Biochemist: The target is a Phage-Barnase-EndoU-ColicinE5/D-RelE like nuclease 3 domain-containing protein from Cyanobacteriota.

Target sequence: MDKIAISRNGVSIRLPHERWQHIIERHGGLDDKQDFLLEAIANPDKIITGNDGALMAIKELEVGKVLVAVYKEETAEDGFVITAFPTRRLNSLNRRIQIWP

Starting nanobody: EVQLVESGGGLVQPGGSLTLSCAASGSGSPPADAAWYRQAPGKKRELVAGILSTGRKIYMDSVKGRFTISRDNAKNSVYLQMNSLRAEDTAVYYCAASLPNDLDYAYWGQGTLVTVSS

Predicted complex (target, then binder):
């Protein structure tokens, strides 16, 4: 069963089970963060632009470390999670265009 | 040297319209992603509208149906059409854009003032 978060733009963002499995295989330490990932999309600290029309929702995991949820809004009604990763590289994120808040 | 130059601000009555322009100069290519922000006195800067390289448009709720973001890649420009203006739309409007060869860096304009007053 696919999990869903509603983005700040009101778009249903799907997280298919297979996508979640790939995320945790590539990024250790996220096994128990599925609900946190969905919460980051729904209630981020900020959203910045990604590559090729993707968006990156950013939410603090701990002091100096954030979860980046990378997702795409395919239409005004439907989107999906591309990937997610933790990072401490906040300066490079802060140089991108912030589109929320 | 890359510069964003906003224009089109001014004084307008409630219910009126303005078109803001943001031209990228010094670039060999049009903007990839772009956005308009605004900042009213005493308030935080807030997103008004964004346009992604795919053409996806994003609007804050209070401007949906009244404002339209668009681009003209032949002119390296991004536009904000503002209709049905209200007093609460009074702010300095800023353009931000990334370029295709540096997607992780946003350029910013100096801002253009929009005043909506009777």
């Amino acid at each position: 069963m696919d999990k869903i978060a509603i983005s700040r733009n009101g778009v249903s963002i799907r997280l298919p089970h297979e996508r979640w499995q790939h995320i945790i295989e590539r990024h250790g330490g996220l096994d128990d963060k599925q609900d946190f990932l969905l919460e980051a999309i729904a209630n981020p600290d900020k959203i910045i632009t990604g590559n090729d029309g993707a968006l990156m929702a950013i939410k603090e995991l701990e002091v100096g470390k954030v979860l980046v949820a990378v997702y795409k809004e395919e239409t005004a009604e439907d989107g999906f999670v591309i990937t997610a990763f933790p990072t401490r590289r906040l300066n490079s994120l802060n140089r991108r265009i912030q589109i929320w808040p | 040297e890359v510069q964003l130059v906003e224009s089109g601000g001014g004084l307008v009555q409630p219910g009126g319209s303005l078109t803001l322009s943001c031209a990228a100069s010094g670039s060999g290519s049009p903007p990839a992603d772009a956005a308009w922000y605004r900042q009213a006195p005493g308030k935080k800067r807030e997103l008004v509208a964004g346009i992604l390289s795919t053409g996806r448009k994003i609007y804050m709720d209070s401007v949906k149906g009244r404002f339209t973001i668009s681009r003209d890649n032949a002119k390296n420009s991004v536009y904000l059409q503002m209709n049905s203006l209200r007093a609460e739309d009074t702010a300095v409007y800023y353009c931000a854009a990334s370029l295709p060869n540096d997607l992780d860096y946003a350029y910013w304009g100096q801002g253009t003032l929009v005043t909506v007053s009777s």

All structures and binding outcomes here are computed predictions, with no assay behind them.

With each chain numbered sequentially, what's p.Ala106Pro in the nanobody's CDR3 likely to do to binding?

Structural biologist: Likely diminish it. Ala106 makes a backbone-to-backbone hydrogen bond with target Arg95, which proline's rigid ring may disturb, though the mutant has no reliable pose. The starting nanobody remains the template.

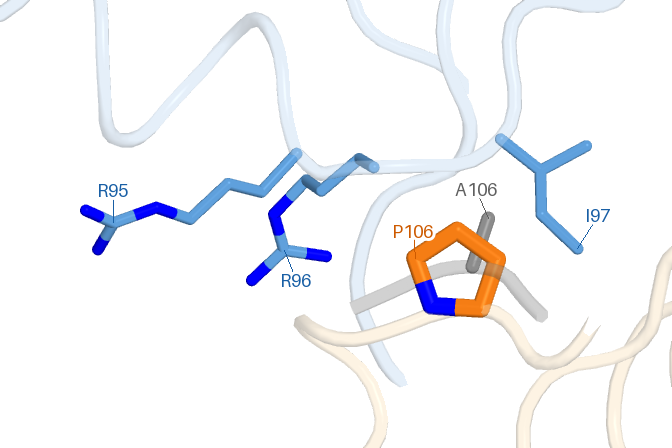
The p.Ala106Pro site, with the old side chain gray, the new one orange, and target Arg95, Arg96 and Ile97 blue. Here and below, any dashes link polar atoms that lie close in one sampled model; the text follows the consensus of the predictions, so the two can differ.

Biochemist: Is binding preserved in p.Asp33Ser + p.Asp104Tyr?

Structural biologist: No, it's predicted to fall. In the template, CDR1's Asp33 rests against target Thr49 and CDR3's Asp104 against target Arg96. The mutant can't be placed confidently, and neither change can be singled out.

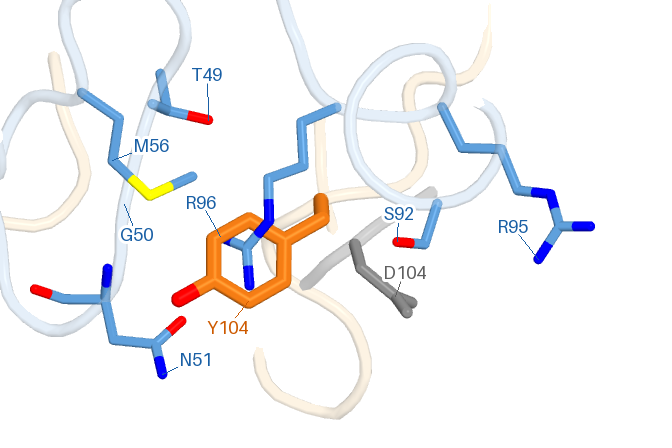
The p.Asp104Tyr change laid onto the template's pose, near target Asn51, Arg95 and Arg96.

Biochemist: Tell me whether p.Arg56Lys + p.Ile58Val gains or loses affinity.

Structural biologist: It loses predicted affinity. In CDR2, Arg56 forms a salt bridge with target Glu73, while Ile58 touches target Asn9 and Ile99. These conservative swaps may sacrifice reach, but the new contacts are uncertain.

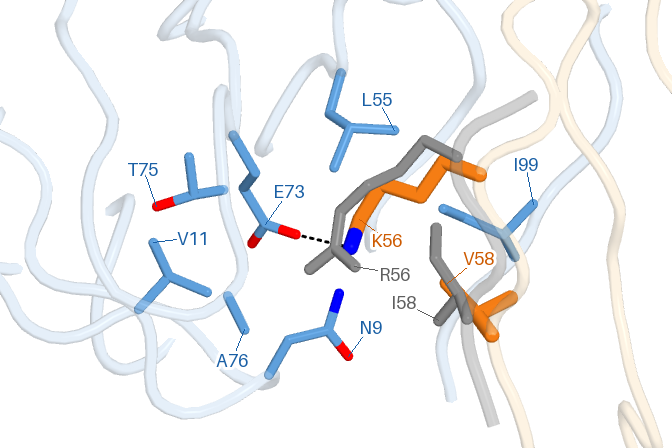
The p.Arg56Lys + p.Ile58Val changes, with target Asn9, Glu73 and Ile99.

Biochemist: What's p.Leu52Tyr + p.Ala106Gln likely to do?

Structural biologist: Likely weaken binding. CDR2's Leu52 fits against target Gly53 and Leu55, and Ala106 bonds to target Arg95. Larger side chains might crowd either site, although there's no dependable pose to check.

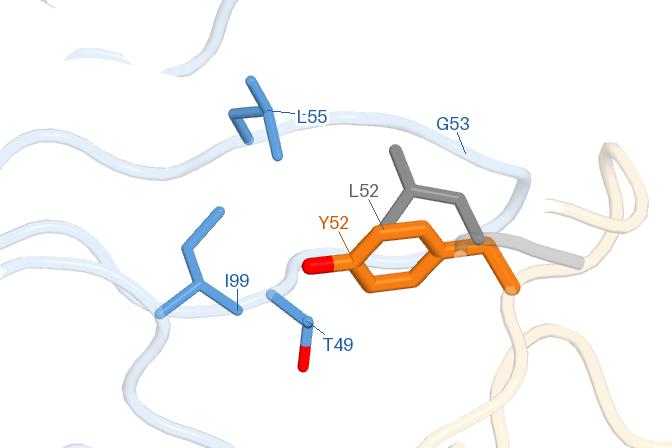
The p.Leu52Tyr change beside target Gly53 and Leu55.

Biochemist: Does binding hold up in p.Asp33Phe + p.Arg56Ser?

Structural biologist: No, it's expected to drop. Serine can't form the salt bridge to target Glu73, and phenylalanine adds bulk where Asp33 meets target Thr49. With the binding geometry unresolved, either could matter.

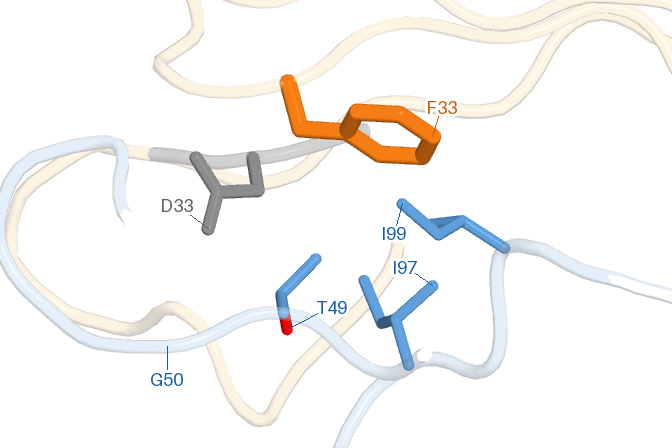
The p.Asp33Phe change near target Thr49 and Ile97.

Biochemist: Does p.Asp104Ile + p.Ala106Leu gain or lose affinity?

Structural biologist: It loses affinity in the prediction, and no convincing pose emerges. The original residues meet target Arg96 and Arg95, a charged stretch that may be a poor home for bulky hydrophobic groups.

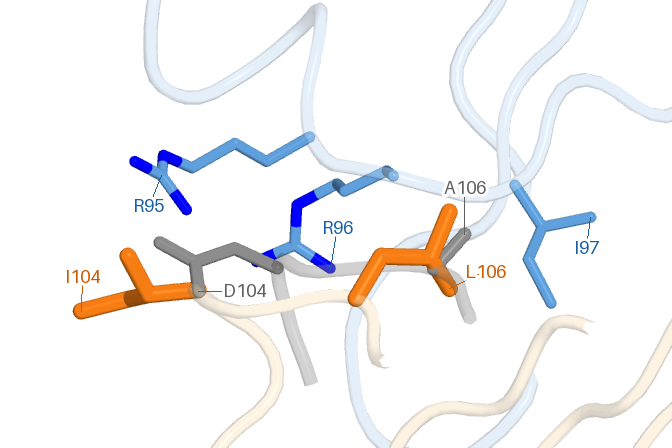
The p.Asp104Ile + p.Ala106Leu changes along target Arg95, Arg96 and Ile97.

Biochemist: What's p.Thr54Asn + p.Leu103Glu likely to do to binding?

Structural biologist: Likely enhance it greatly. CDR2's Thr54 only grazes target Asp52 and Gly53, whereas Asn54 sits against that glycine and hydrogen-bonds to the backbone of target Glu73. In CDR3, Glu103 keeps leucine's contact with target Asn51, bonds to target Asp52's backbone, and uses its own backbone to bond with target Arg96.

These hydrogen bonds plausibly outweigh putting a negative charge near target Asp52, though I can't divide the credit. Both changes enter the template.

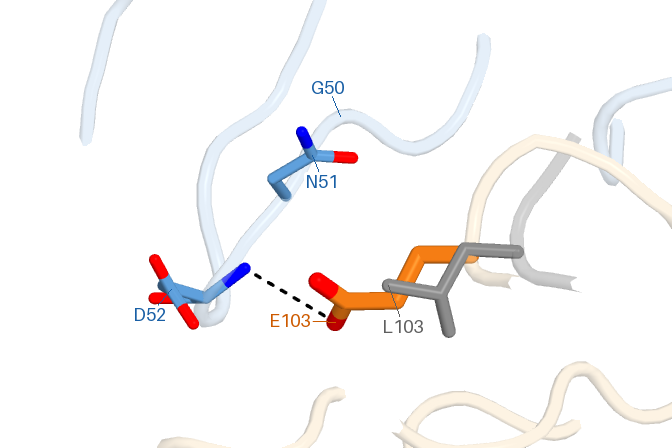
The p.Leu103Glu change beside target Gly50, Asn51 and Asp52.

Biochemist: Is binding preserved in p.Ala34Val + p.Ser98Gly?

Structural biologist: No, predicted binding falls sharply. Both original residues merely brush target Ile97, and the mutant's placement is uncertain, so contacts don't explain the loss. Glycine might loosen CDR3, or valine disturb the nanobody's own packing.

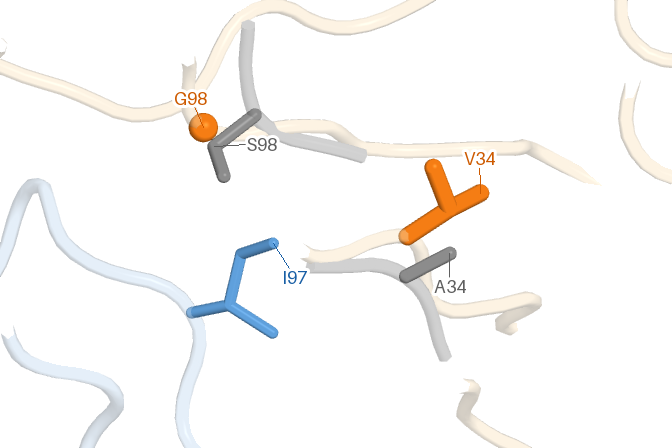
The p.Ala34Val + p.Ser98Gly changes with target Ile97.

Biochemist: Tell me whether p.Arg56Tyr gains or loses affinity.

Structural biologist: It loses a great deal of predicted affinity. Arg56 lies against target Glu73 and Thr75. Tyrosine still touches the glutamate and hydrogen-bonds to it, but the salt bridge is gone, the pose shifts, and binder Glu103 loses its backbone bond to target Arg96. With the lysine and serine mutants, this suggests arginine's charge, and perhaps its shape, matters.

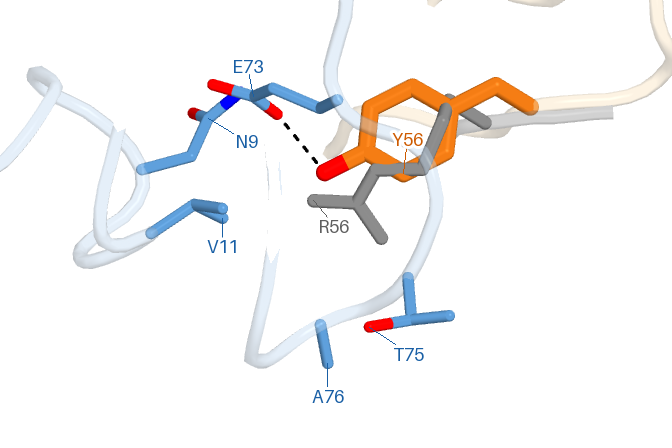
The p.Arg56Tyr change near target Glu73, Thr75 and Ala76.

Biochemist: What's p.Asp33Ile + p.Ala97Ile likely to do?

Structural biologist: Likely diminish binding. Ile33 keeps the contact with target Thr49 and adds target Ile97, which binder position 97 only skims before and after. Meanwhile, binder Leu52 loses contact with target Gly53, so the added bulk may compromise the fit nearby.

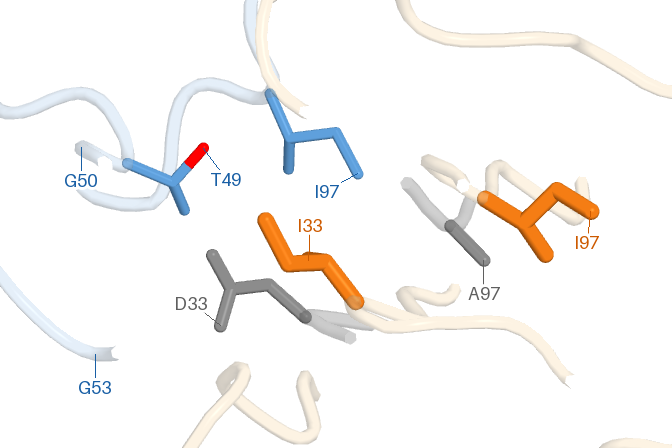
The p.Asp33Ile + p.Ala97Ile changes, with target Thr49, Gly53 and Ile97.

Biochemist: Is binding preserved in p.Leu52Phe + p.Glu103Tyr?

Structural biologist: No, it's predicted to be much weaker, with no trustworthy pose. The rings may spoil Leu52's fit against target Gly53 and Leu55, or Glu103's hydrogen bonds to target Asp52 and Arg96.

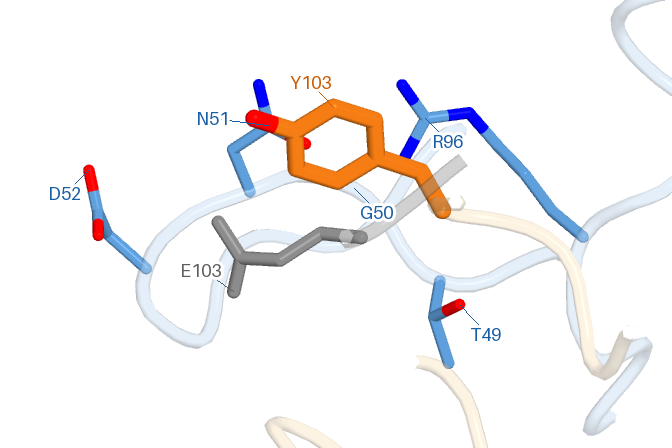
The p.Glu103Tyr change laid onto the template's pose, near target Asn51, Asp52 and Arg96.

Biochemist: Does p.Tyr105Thr gain or lose affinity?

Structural biologist: It gains predicted affinity. CDR3's Tyr105 leans on target Arg95, while threonine hardly reaches it, so contacts don't explain the gain. Perhaps the smaller residue lets the loop settle more easily. Thr105 joins the template.

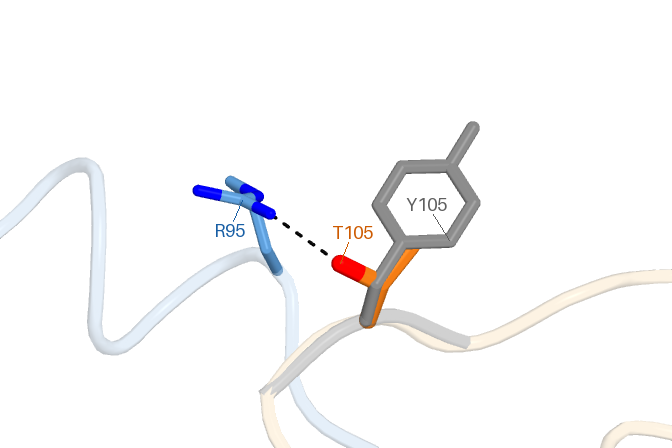
The p.Tyr105Thr change beside target Arg95.

Biochemist: What's p.Ser53Ala + p.Asp104Glu likely to do to binding?

Structural biologist: Likely very little. Alanine gives up Ser53's hydrogen bond to the backbone of target Gly53, and Glu104 meets target Arg96 as aspartate does. Binder Arg56 also loses contact with target Ala76. The template stays unchanged.

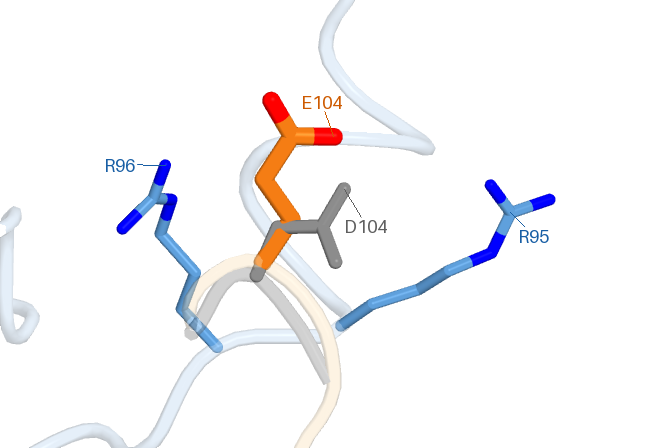
The p.Asp104Glu change near target Arg95 and Arg96.

Biochemist: Is binding preserved with p.Ser53Ala alone?

Structural biologist: Yes, essentially preserved in the prediction. Alanine again drops the hydrogen bond and only grazes target Asp52 and Gly53, suggesting that bond adds little overall. The template keeps serine.

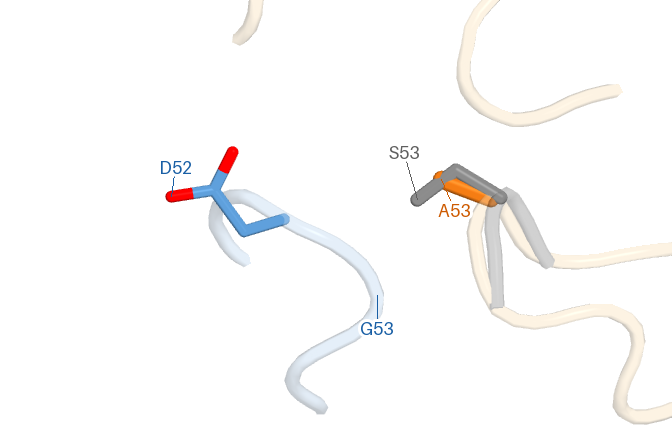
The p.Ser53Ala change beside target Asp52 and Gly53.

Biochemist: Tell me whether p.Ser98Thr + p.Glu103Gln gains or loses affinity.

Structural biologist: It's predicted to gain. With its extra methyl, Thr98 rests on target Ile97, which serine scarcely reaches, and binder Ala96 now meets it too. Gln103 retains glutamate's contacts, removes the like charge beside target Asp52, and adds another hydrogen bond to it. Either change could be responsible, and both join the template.

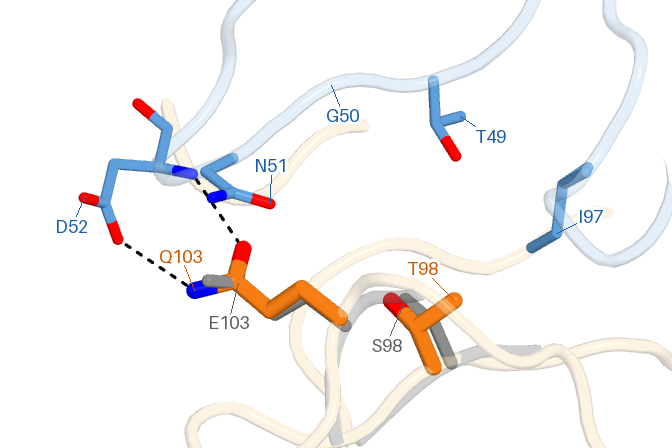
The p.Ser98Thr + p.Glu103Gln changes, with target Asn51, Asp52 and Ile97.

Biochemist: What's p.Ala34Leu + p.Ile58Ser likely to do?

Structural biologist: Likely diminish binding greatly. Ile58's packing against target Ile99 dwindles to a glancing touch with serine. Leu34 makes no steady contact where alanine brushes target Ile97, and binder Asn54 comes away from target Gly53. Lost hydrophobic contact, crowding within the nanobody, or both may be responsible.

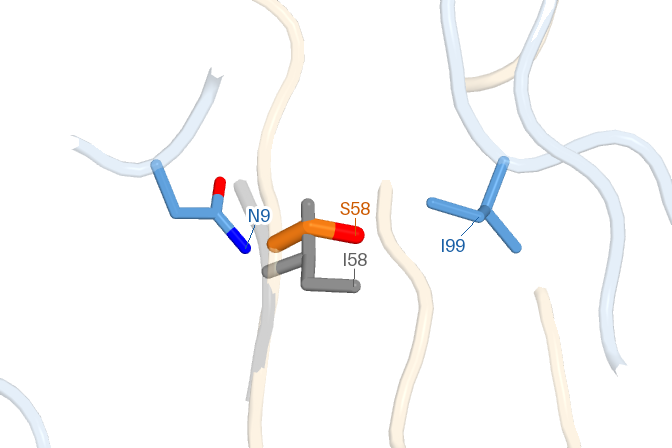
The p.Ile58Ser change near target Asn9 and Ile99.

Biochemist: Which design comes out best overall?

Structural biologist: The template carrying p.Thr54Asn + p.Ser98Thr + p.Leu103Gln + p.Tyr105Thr. It's predicted to bind far better than the starting nanobody, with moderate confidence in the modelled interface.

Its sequence: EVQLVESGGGLVQPGGSLTLSCAASGSGSPPADAAWYRQAPGKKRELVAGILSNGRKIYMDSVKGRFTISRDNAKNSVYLQMNSLRAEDTAVYYCAATLPNDQDTAYWGQGTLVTVSS

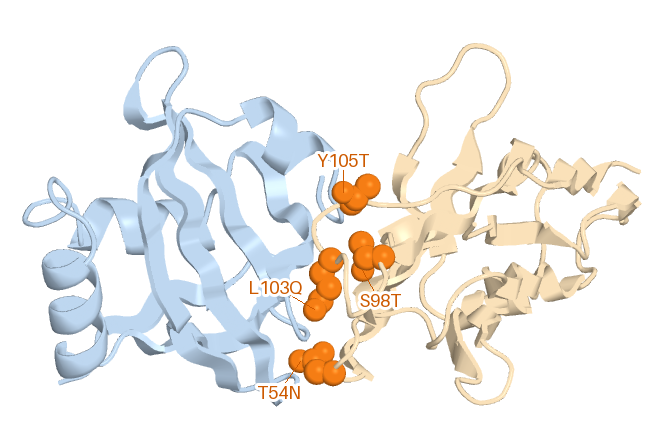
The whole final complex, with the target pale blue, the binder pale orange, and side chains that differ from the start as orange spheres.

Biochemist: So what does this target want from a binder?

Structural biologist: The predictions favor polar partners for its acidic residues and nearby backbone: binder Arg56 and Asn54 at target Glu73, and neutral Gln103 at target Asn51, Asp52 and Arg96. Binder Ala106 and framework Tyr37 bond to the backbone of target Arg95 and Gln98, respectively.

They also favor modestly sized packing groups: binder Leu52 against target Gly53 and Leu55, Leu47 and Ile58 against target Ile99, Ala96 and Thr98 against target Ile97, and Asp33 against target Thr49. Threonine is preferred to tyrosine at binder position 105, while position 53 accepts serine or alanine.

They argue against replacing binder Arg56 or putting proline at 106. Aromatics at 52 or 103, larger residues at 33, 34 or 106, and smaller ones at 58 or 98 also look unfavorable, though that evidence comes only from paired changes.